# Side-chain replacements in a nanobody against a YdhG-like protein

The target is a YdhG-like domain-containing protein from Bacteroidota.

Target sequence: MKKPADTNIYIASFPDDIRIMLEELRHTIIQAAPHATEIISYGMPAYKQHGVLVYFAAQSKHIGFYPGAKAIEVFANELTPYDTSKGTIRFCIDAPLPLELVTRITQFRVKDDQALFELKKAKKSKK

Starting nanobody (VHH) binder, numbered sequentially: EVQLVESGGGLVQAGGSLRLSCVASGIISDLDFMAWYRQPPGNERDWVATIIDELTLYADSVKGRFTVSRDNAKNTLYLQMNSLEPEDTATYYCWDPWDQIWGQGTLVTVSS

Here is the predicted structure of the unmutated complex.
Amino acid sequence: MKKPADTNIYIASFPDDIRIMLEELRHTIIQAAPHATEIISYGMPAYKQHGVLVYFAAQSKHIGFYPGAKAIEVFANELTPYDTSKGTIRFCIDAPLPLELVTRITQFRVKDDQALFELKKAKKSKK
Amino acid sequence: EVQLVESGGGLVQAGGSLRLSCVASGIISDLDFMAWYRQPPGNERDWVATIIDELTLYADSVKGRFTVSRDNAKNTLYLQMNSLEPEDTATYYCWDPWDQIWGQGTLVTVSS
């Protein structure tokens, strides 16, 4: 796939049913992380504050949501219905997205990103 | 301990092909999100390709010429590079975004 210039172009490249799901996911992430910048990273939509919070991409048979390993660990009990791997949650395209869970995972990543930033800043300040 | 070791680099004439390998050791489950970068001499590292789940994504400069793939049984990521150009000369690195680990790199030199 050619690297899209922005998320609008990325989403527009998919069939209508997939586009609707991707826009739901996009809106949910934006609402959960209102200060994040929407970018294309690794060729897919990503949401960045100090570092990247989450990515997403449409796969052949699922929607991938990529909040990273710590989020998968923290939300493990709620993620048991879903196929997951190290930093990946896979949502079936024939089922509704768990938008409330996406919200909470994204909000977690906002807090974790800020905490990591403060930790790095404290180490640099050392004294 | 997670380690990434690239191999397959070398000297090749323009128009030629090379296949790079990146062998993962330690606990890297399923290689589900991996990337290739390259660093041309005297320049910064540039993104080349990503594999995430079943999806492969490429920088515009390499699309149609390079193919990323993986073999989970061998814990190995591949980069097939075809129609090589002198501008492809670089040290090539595999990158694990989740563990934030680089390989040591493998040098590719494309002569005109």

All structures and binding effects described here come from calculation rather than experiment.

## Design 1: F33I

The CDR1 replacement F33I is predicted to be strongly deleterious. Binder Phe33 rests against target Tyr42, Met44 and Tyr55. Isoleucine keeps Met44 and reaches Tyr66 but loses Tyr42 and Tyr55, suggesting that a branched aliphatic group cannot stand in for a flat ring here. The parent sequence keeps Phe33.

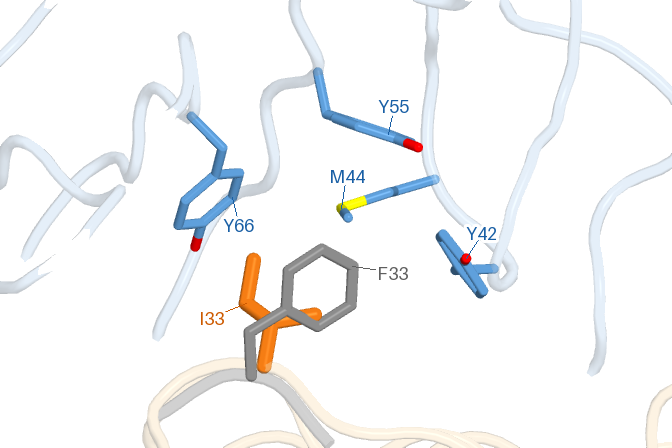
F33I with target Tyr42, Met44, Tyr55 and Tyr66; in close-ups the old side chain is gray, the new one orange and target residues blue. Here and below, any dashes link polar atoms that lie close in one sampled model; the text follows the consensus of the predictions, so the two can differ.

## Design 2: L55V

In CDR2, L55V is predicted to be neutral. Binder Leu55 hydrogen-bonds to target Gln59 through its backbone, as does valine. Added packing against Gln59 and a new salt bridge from binder Asp96 to target Lys86 bring no net benefit, so leucine stays.

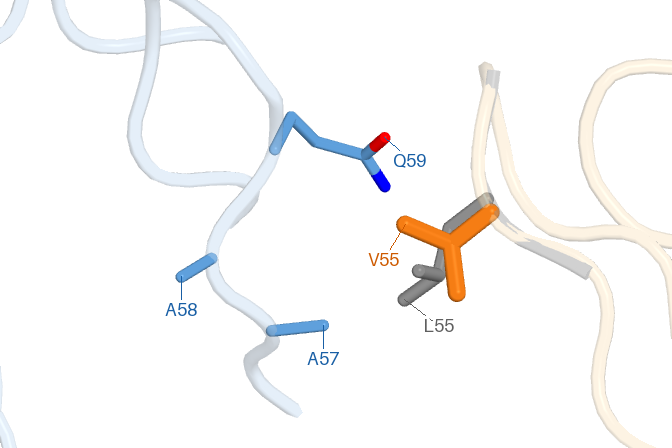
L55V beside target Ala57, Ala58 and Gln59.

## Design 3: D99K

The CDR3 replacement D99K is expected to reduce affinity. Binder Asp99 forms a salt bridge with target Lys86, and lysine puts a like charge there instead, probably turning attraction into repulsion. Binder Lys63 also loses contact with target Lys2. Asp99 is retained.

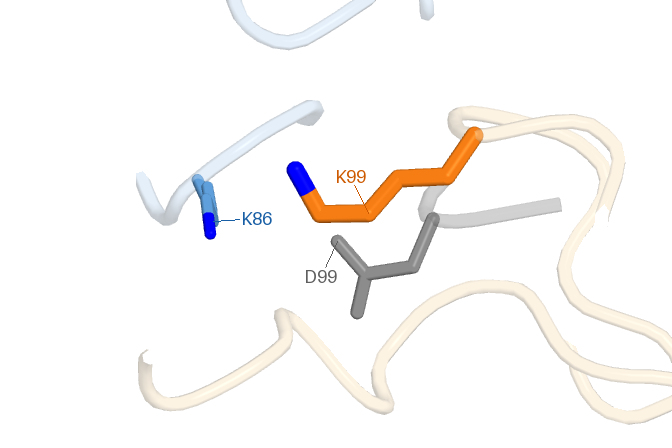
D99K with target Lys86.

## Design 4: I52P

The calculation is indifferent to I52P in CDR2. Like binder Ile52, proline lies against target Met44 and Tyr66, but the backbone hydrogen bond to Gln59 disappears. Binder Phe33 and Asp53 gain contacts with target Tyr66, including a hydrogen bond from Asp53, which may compensate. The parent sequence is unchanged.

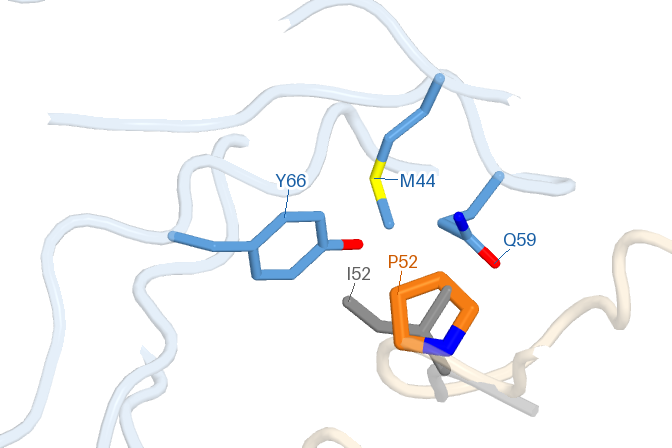
I52P among target Met44, Gln59 and Tyr66.

## Design 5: L55I

L55I is expected to leave affinity about the same. Isoleucine preserves the binder's backbone hydrogen bond to target Gln59 and adds packing against that residue, much as valine does. Side-chain branching seems unimportant here, and the replacement is not adopted.

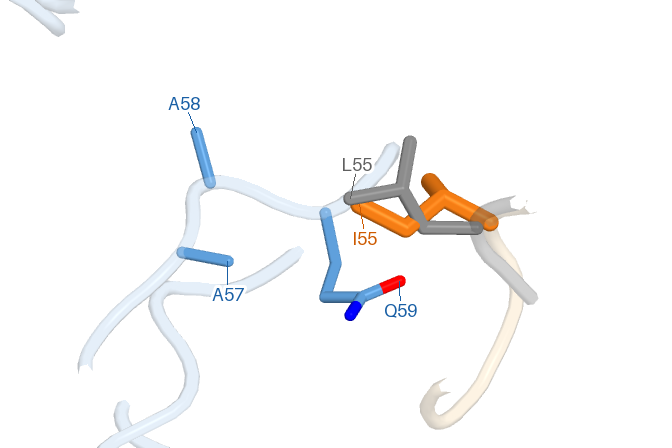
L55I near target Ala57, Ala58 and Gln59.

## Design 6: F33Y

F33Y is strongly disfavored by the calculation. No reliable pose emerges, so the new contacts are unknown. The site that target Tyr42, Met44 and Tyr55 form around binder Phe33 may lack room or a partner for the added hydroxyl, but this is conjecture. Phenylalanine stays.

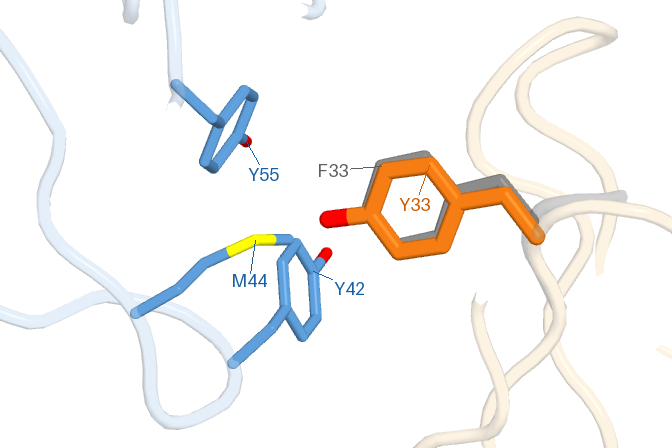
F33Y with target Tyr42, Met44 and Tyr55.

## Design 7: L55G

Removing a side chain with L55G is predicted to be neutral. Glycine only grazes target Gln59, and the backbone hydrogen bonds to it from binder positions 52, 54 and 55 vanish, as does the contact of binder Asp60 with target Lys2. New contacts may offset this: binder Asp53 hydrogen-bonds to target Tyr66, and binder Glu54 meets target His62. Leu55 remains.

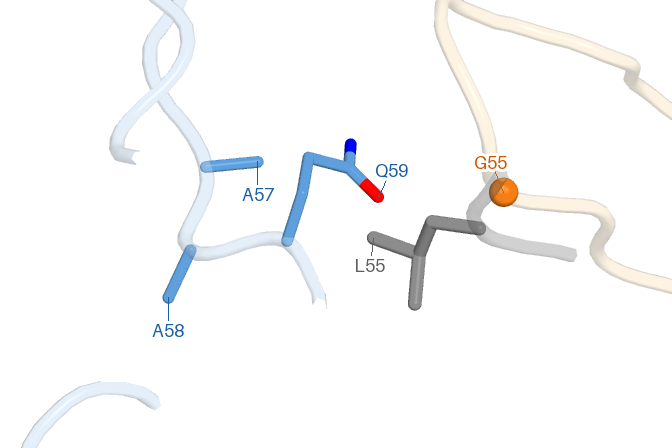
L55G alongside target Ala57, Ala58 and Gln59.

## Design 8: D30N

Little change in affinity is expected from D30N in CDR1. Both aspartate and asparagine merely brush target Ser85, so the charge appears to contribute little in this pose. Binder Asp60 loses its contact with target Lys2 at no evident cost. The parent sequence keeps Asp30.

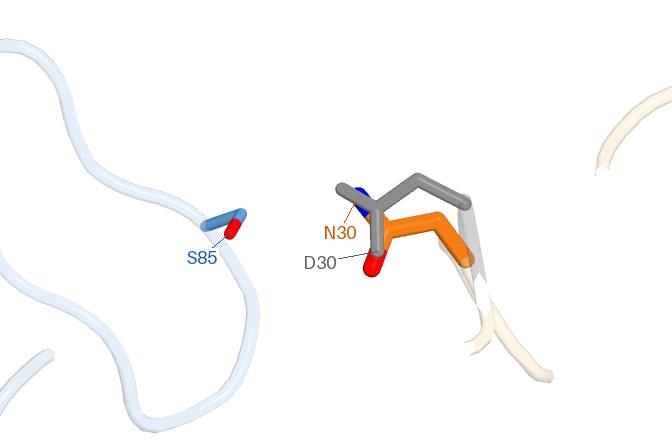
D30N next to target Ser85.

## Design 9: D99Q

D99Q is predicted to be deleterious and is set aside. The salt bridge to target Lys86 gives way to a glancing contact, and binder Lys63 again parts from target Lys2. Since both glutamine and lysine fall short, the negative charge itself probably matters, beyond simply avoiding repulsion.

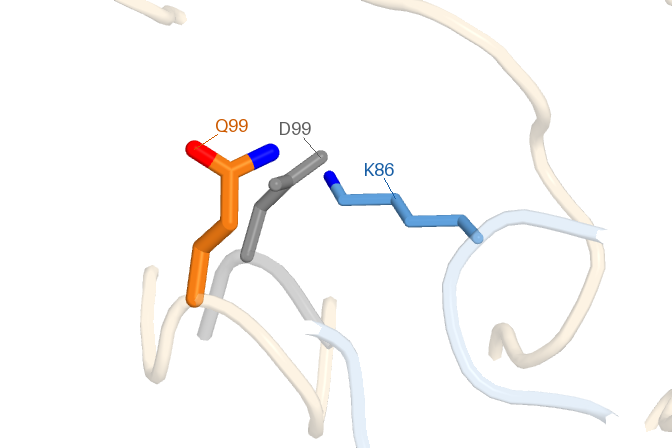
D99Q with target Lys86.

## Design 10: L57Y

The CDR2 replacement L57Y is neither favored nor disfavored by the calculation. Binder Leu57 touches target Met1 and Gly43. Tyrosine keeps both and reaches target Tyr42, while binder Leu55 settles against target Gln59. The extra packing apparently adds little, and the replacement is not carried forward.

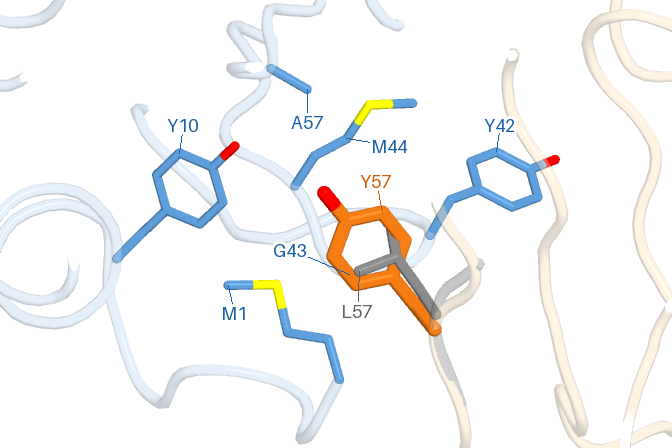
L57Y with nearby target residues, including Met1, Tyr42 and Gly43.

## Design 11: I52Q

I52Q is expected to reduce affinity greatly. Glutamine retains the contacts of binder Ile52 with target Met44, Tyr66 and Gln59 and even adds a hydrogen bond to Tyr66, so the contacts alone do not explain the result. As nonpolar proline is tolerated, a plausible cause is the cost of stripping water from an amide in a hydrophobic site. Ile52 stays.

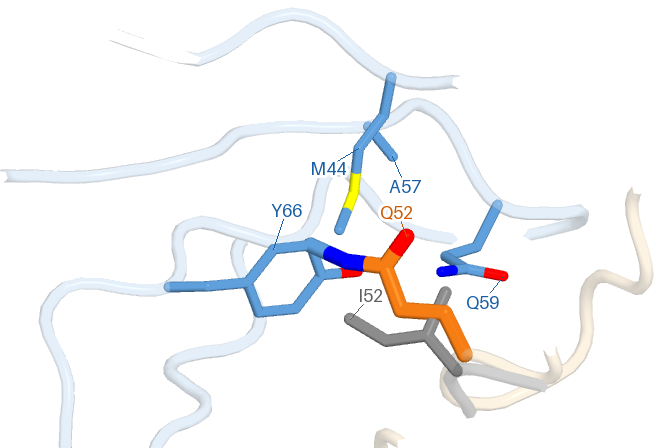
I52Q among target Met44, Ala57, Gln59 and Tyr66.

## Design 12: F33H

The calculation strongly disfavors F33H. Histidine holds on to target Tyr55 but loses Tyr42 and Met44, and the binder's CDR2 backbone gives up its hydrogen bonds to target Gln59. Gains elsewhere, including a hydrogen bond from binder Tyr37 to target Tyr42, do not compensate. A smaller, more polar ring seems a poor substitute, and Phe33 is kept.

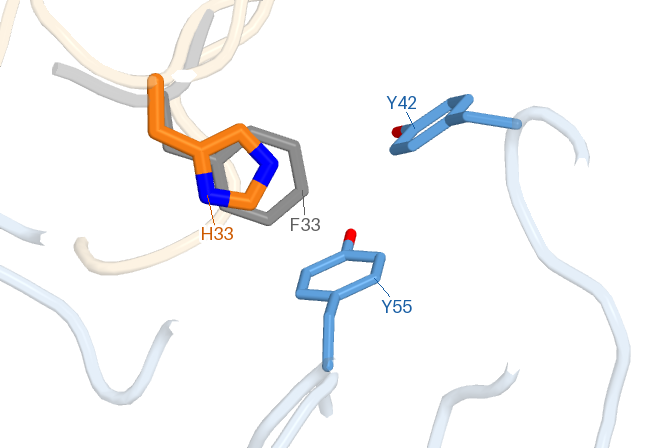
F33H with target Tyr42 and Tyr55, the old binder superimposed on the new pose.

## Design 13: L57N

L57N is expected to enhance affinity. Where binder Leu57 touches target Met1 and Gly43, asparagine gives up Met1, keeps Gly43 and hydrogen-bonds to the backbone of target Tyr42. Binder Asp60 loses contact with target Lys2.

A short amide is well suited to pairing with a peptide backbone. Given the neutral result for tyrosine, this bond is probably worth more than added surface contact. The design becomes the parent sequence.

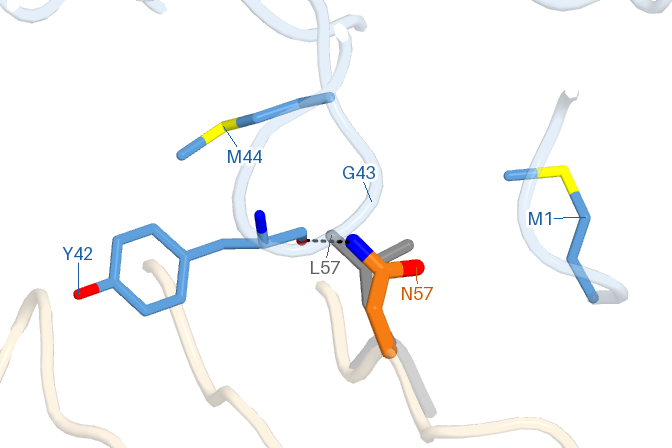
L57N beside target Met1, Tyr42, Gly43 and Met44.

## Design 14: A35Y

On the new parent sequence, A35Y in CDR1 is predicted to be highly deleterious. Tyrosine contacts target Tyr42, as alanine does, but binder Phe33 and Tyr37 lose their hold on that ring, and binder Asn57 leaves target Gly43. The bulk probably crowds out these neighbors, and new contacts with target Tyr66 and Ser60 do not make up for it. Ala35 is retained.

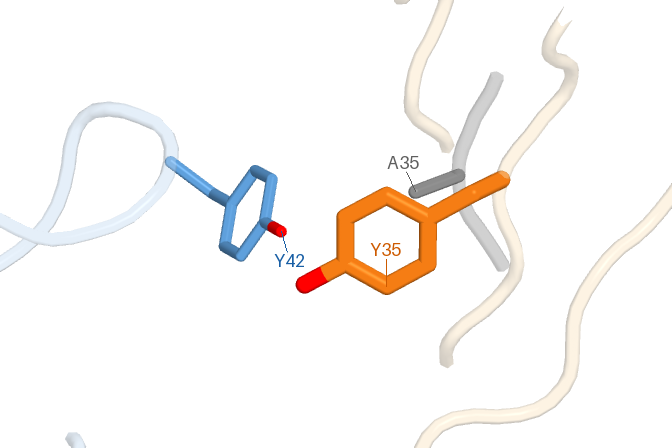
A35Y with target Tyr42.

## Design 15: D32T

The CDR1 replacement D32T is predicted to be beneficial. In the parent sequence, binder Asp32 hydrogen-bonds to target Ser85 and forms a salt bridge with target Arg90. Threonine keeps the Ser85 bond and loses the bridge, while binder Trp98 gains a hydrogen bond to the backbone of target Lys86.

That new bond, or the lower cost of desolvating a hydroxyl rather than a carboxylate, may outweigh the lost ion pair. D32T joins L57N in the parent sequence.

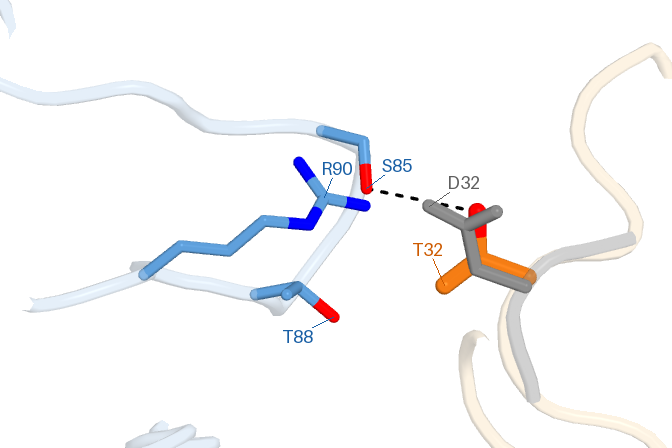
D32T near target Ser85, Thr88 and Arg90.

## Design 16: A35W

A large reduction in affinity is expected from A35W. Tryptophan keeps alanine's contact with target Tyr42 and adds a hydrogen bond to it, yet binder Phe33 and Tyr37 again separate from that ring. Binder Asp53 also loses its packing against target Gln59. As with tyrosine, crowding is the likely cause, and Ala35 stays.

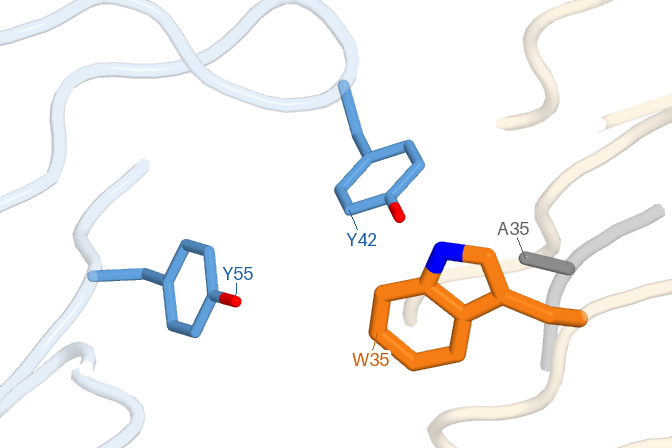
A35W with target Tyr42 and Tyr55.

## What the target wants from a binder

The best design carries D32T and L57N and is strongly favored by the calculation over the starting nanobody, with a confidently modelled interface.

Final sequence: EVQLVESGGGLVQAGGSLRLSCVASGIISDLTFMAWYRQPPGNERDWVATIIDELTNYADSVKGRFTVSRDNAKNTLYLQMNSLEPEDTATYYCWDPWDQIWGQGTLVTVSS

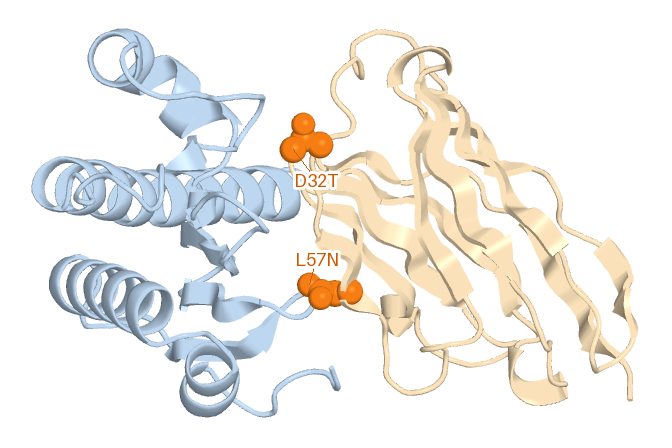
The final complex, with the target pale blue, the binder pale orange and the D32T and L57N side chains as orange spheres.

The predictions favor a close fit around target Tyr42, which is surrounded by binder Phe33, Ala35, Tyr37, Trp47, Thr50 and Trp95. Position 33 does best with phenylalanine, and position 35 appears to need a small side chain. Binder position 52 suits a nonpolar residue against target Met44 and Tyr66. Binder Trp98, lying against target Tyr55 and Tyr66, and binder Asp53, paired with target Arg90 and His62, also look important but are untested.

Among polar contacts, the calculation prefers binder Asn57 for the backbone of target Tyr42, an uncharged Thr32 for target Ser85, and a negative charge at 99 for target Lys86. Binder positions 30 and 55 tolerate the replacements tried.

The predictions argue against aliphatic or more polar substitutes for Phe33, large aromatics at 35, a polar amide at 52, and removing or reversing the charge at 99.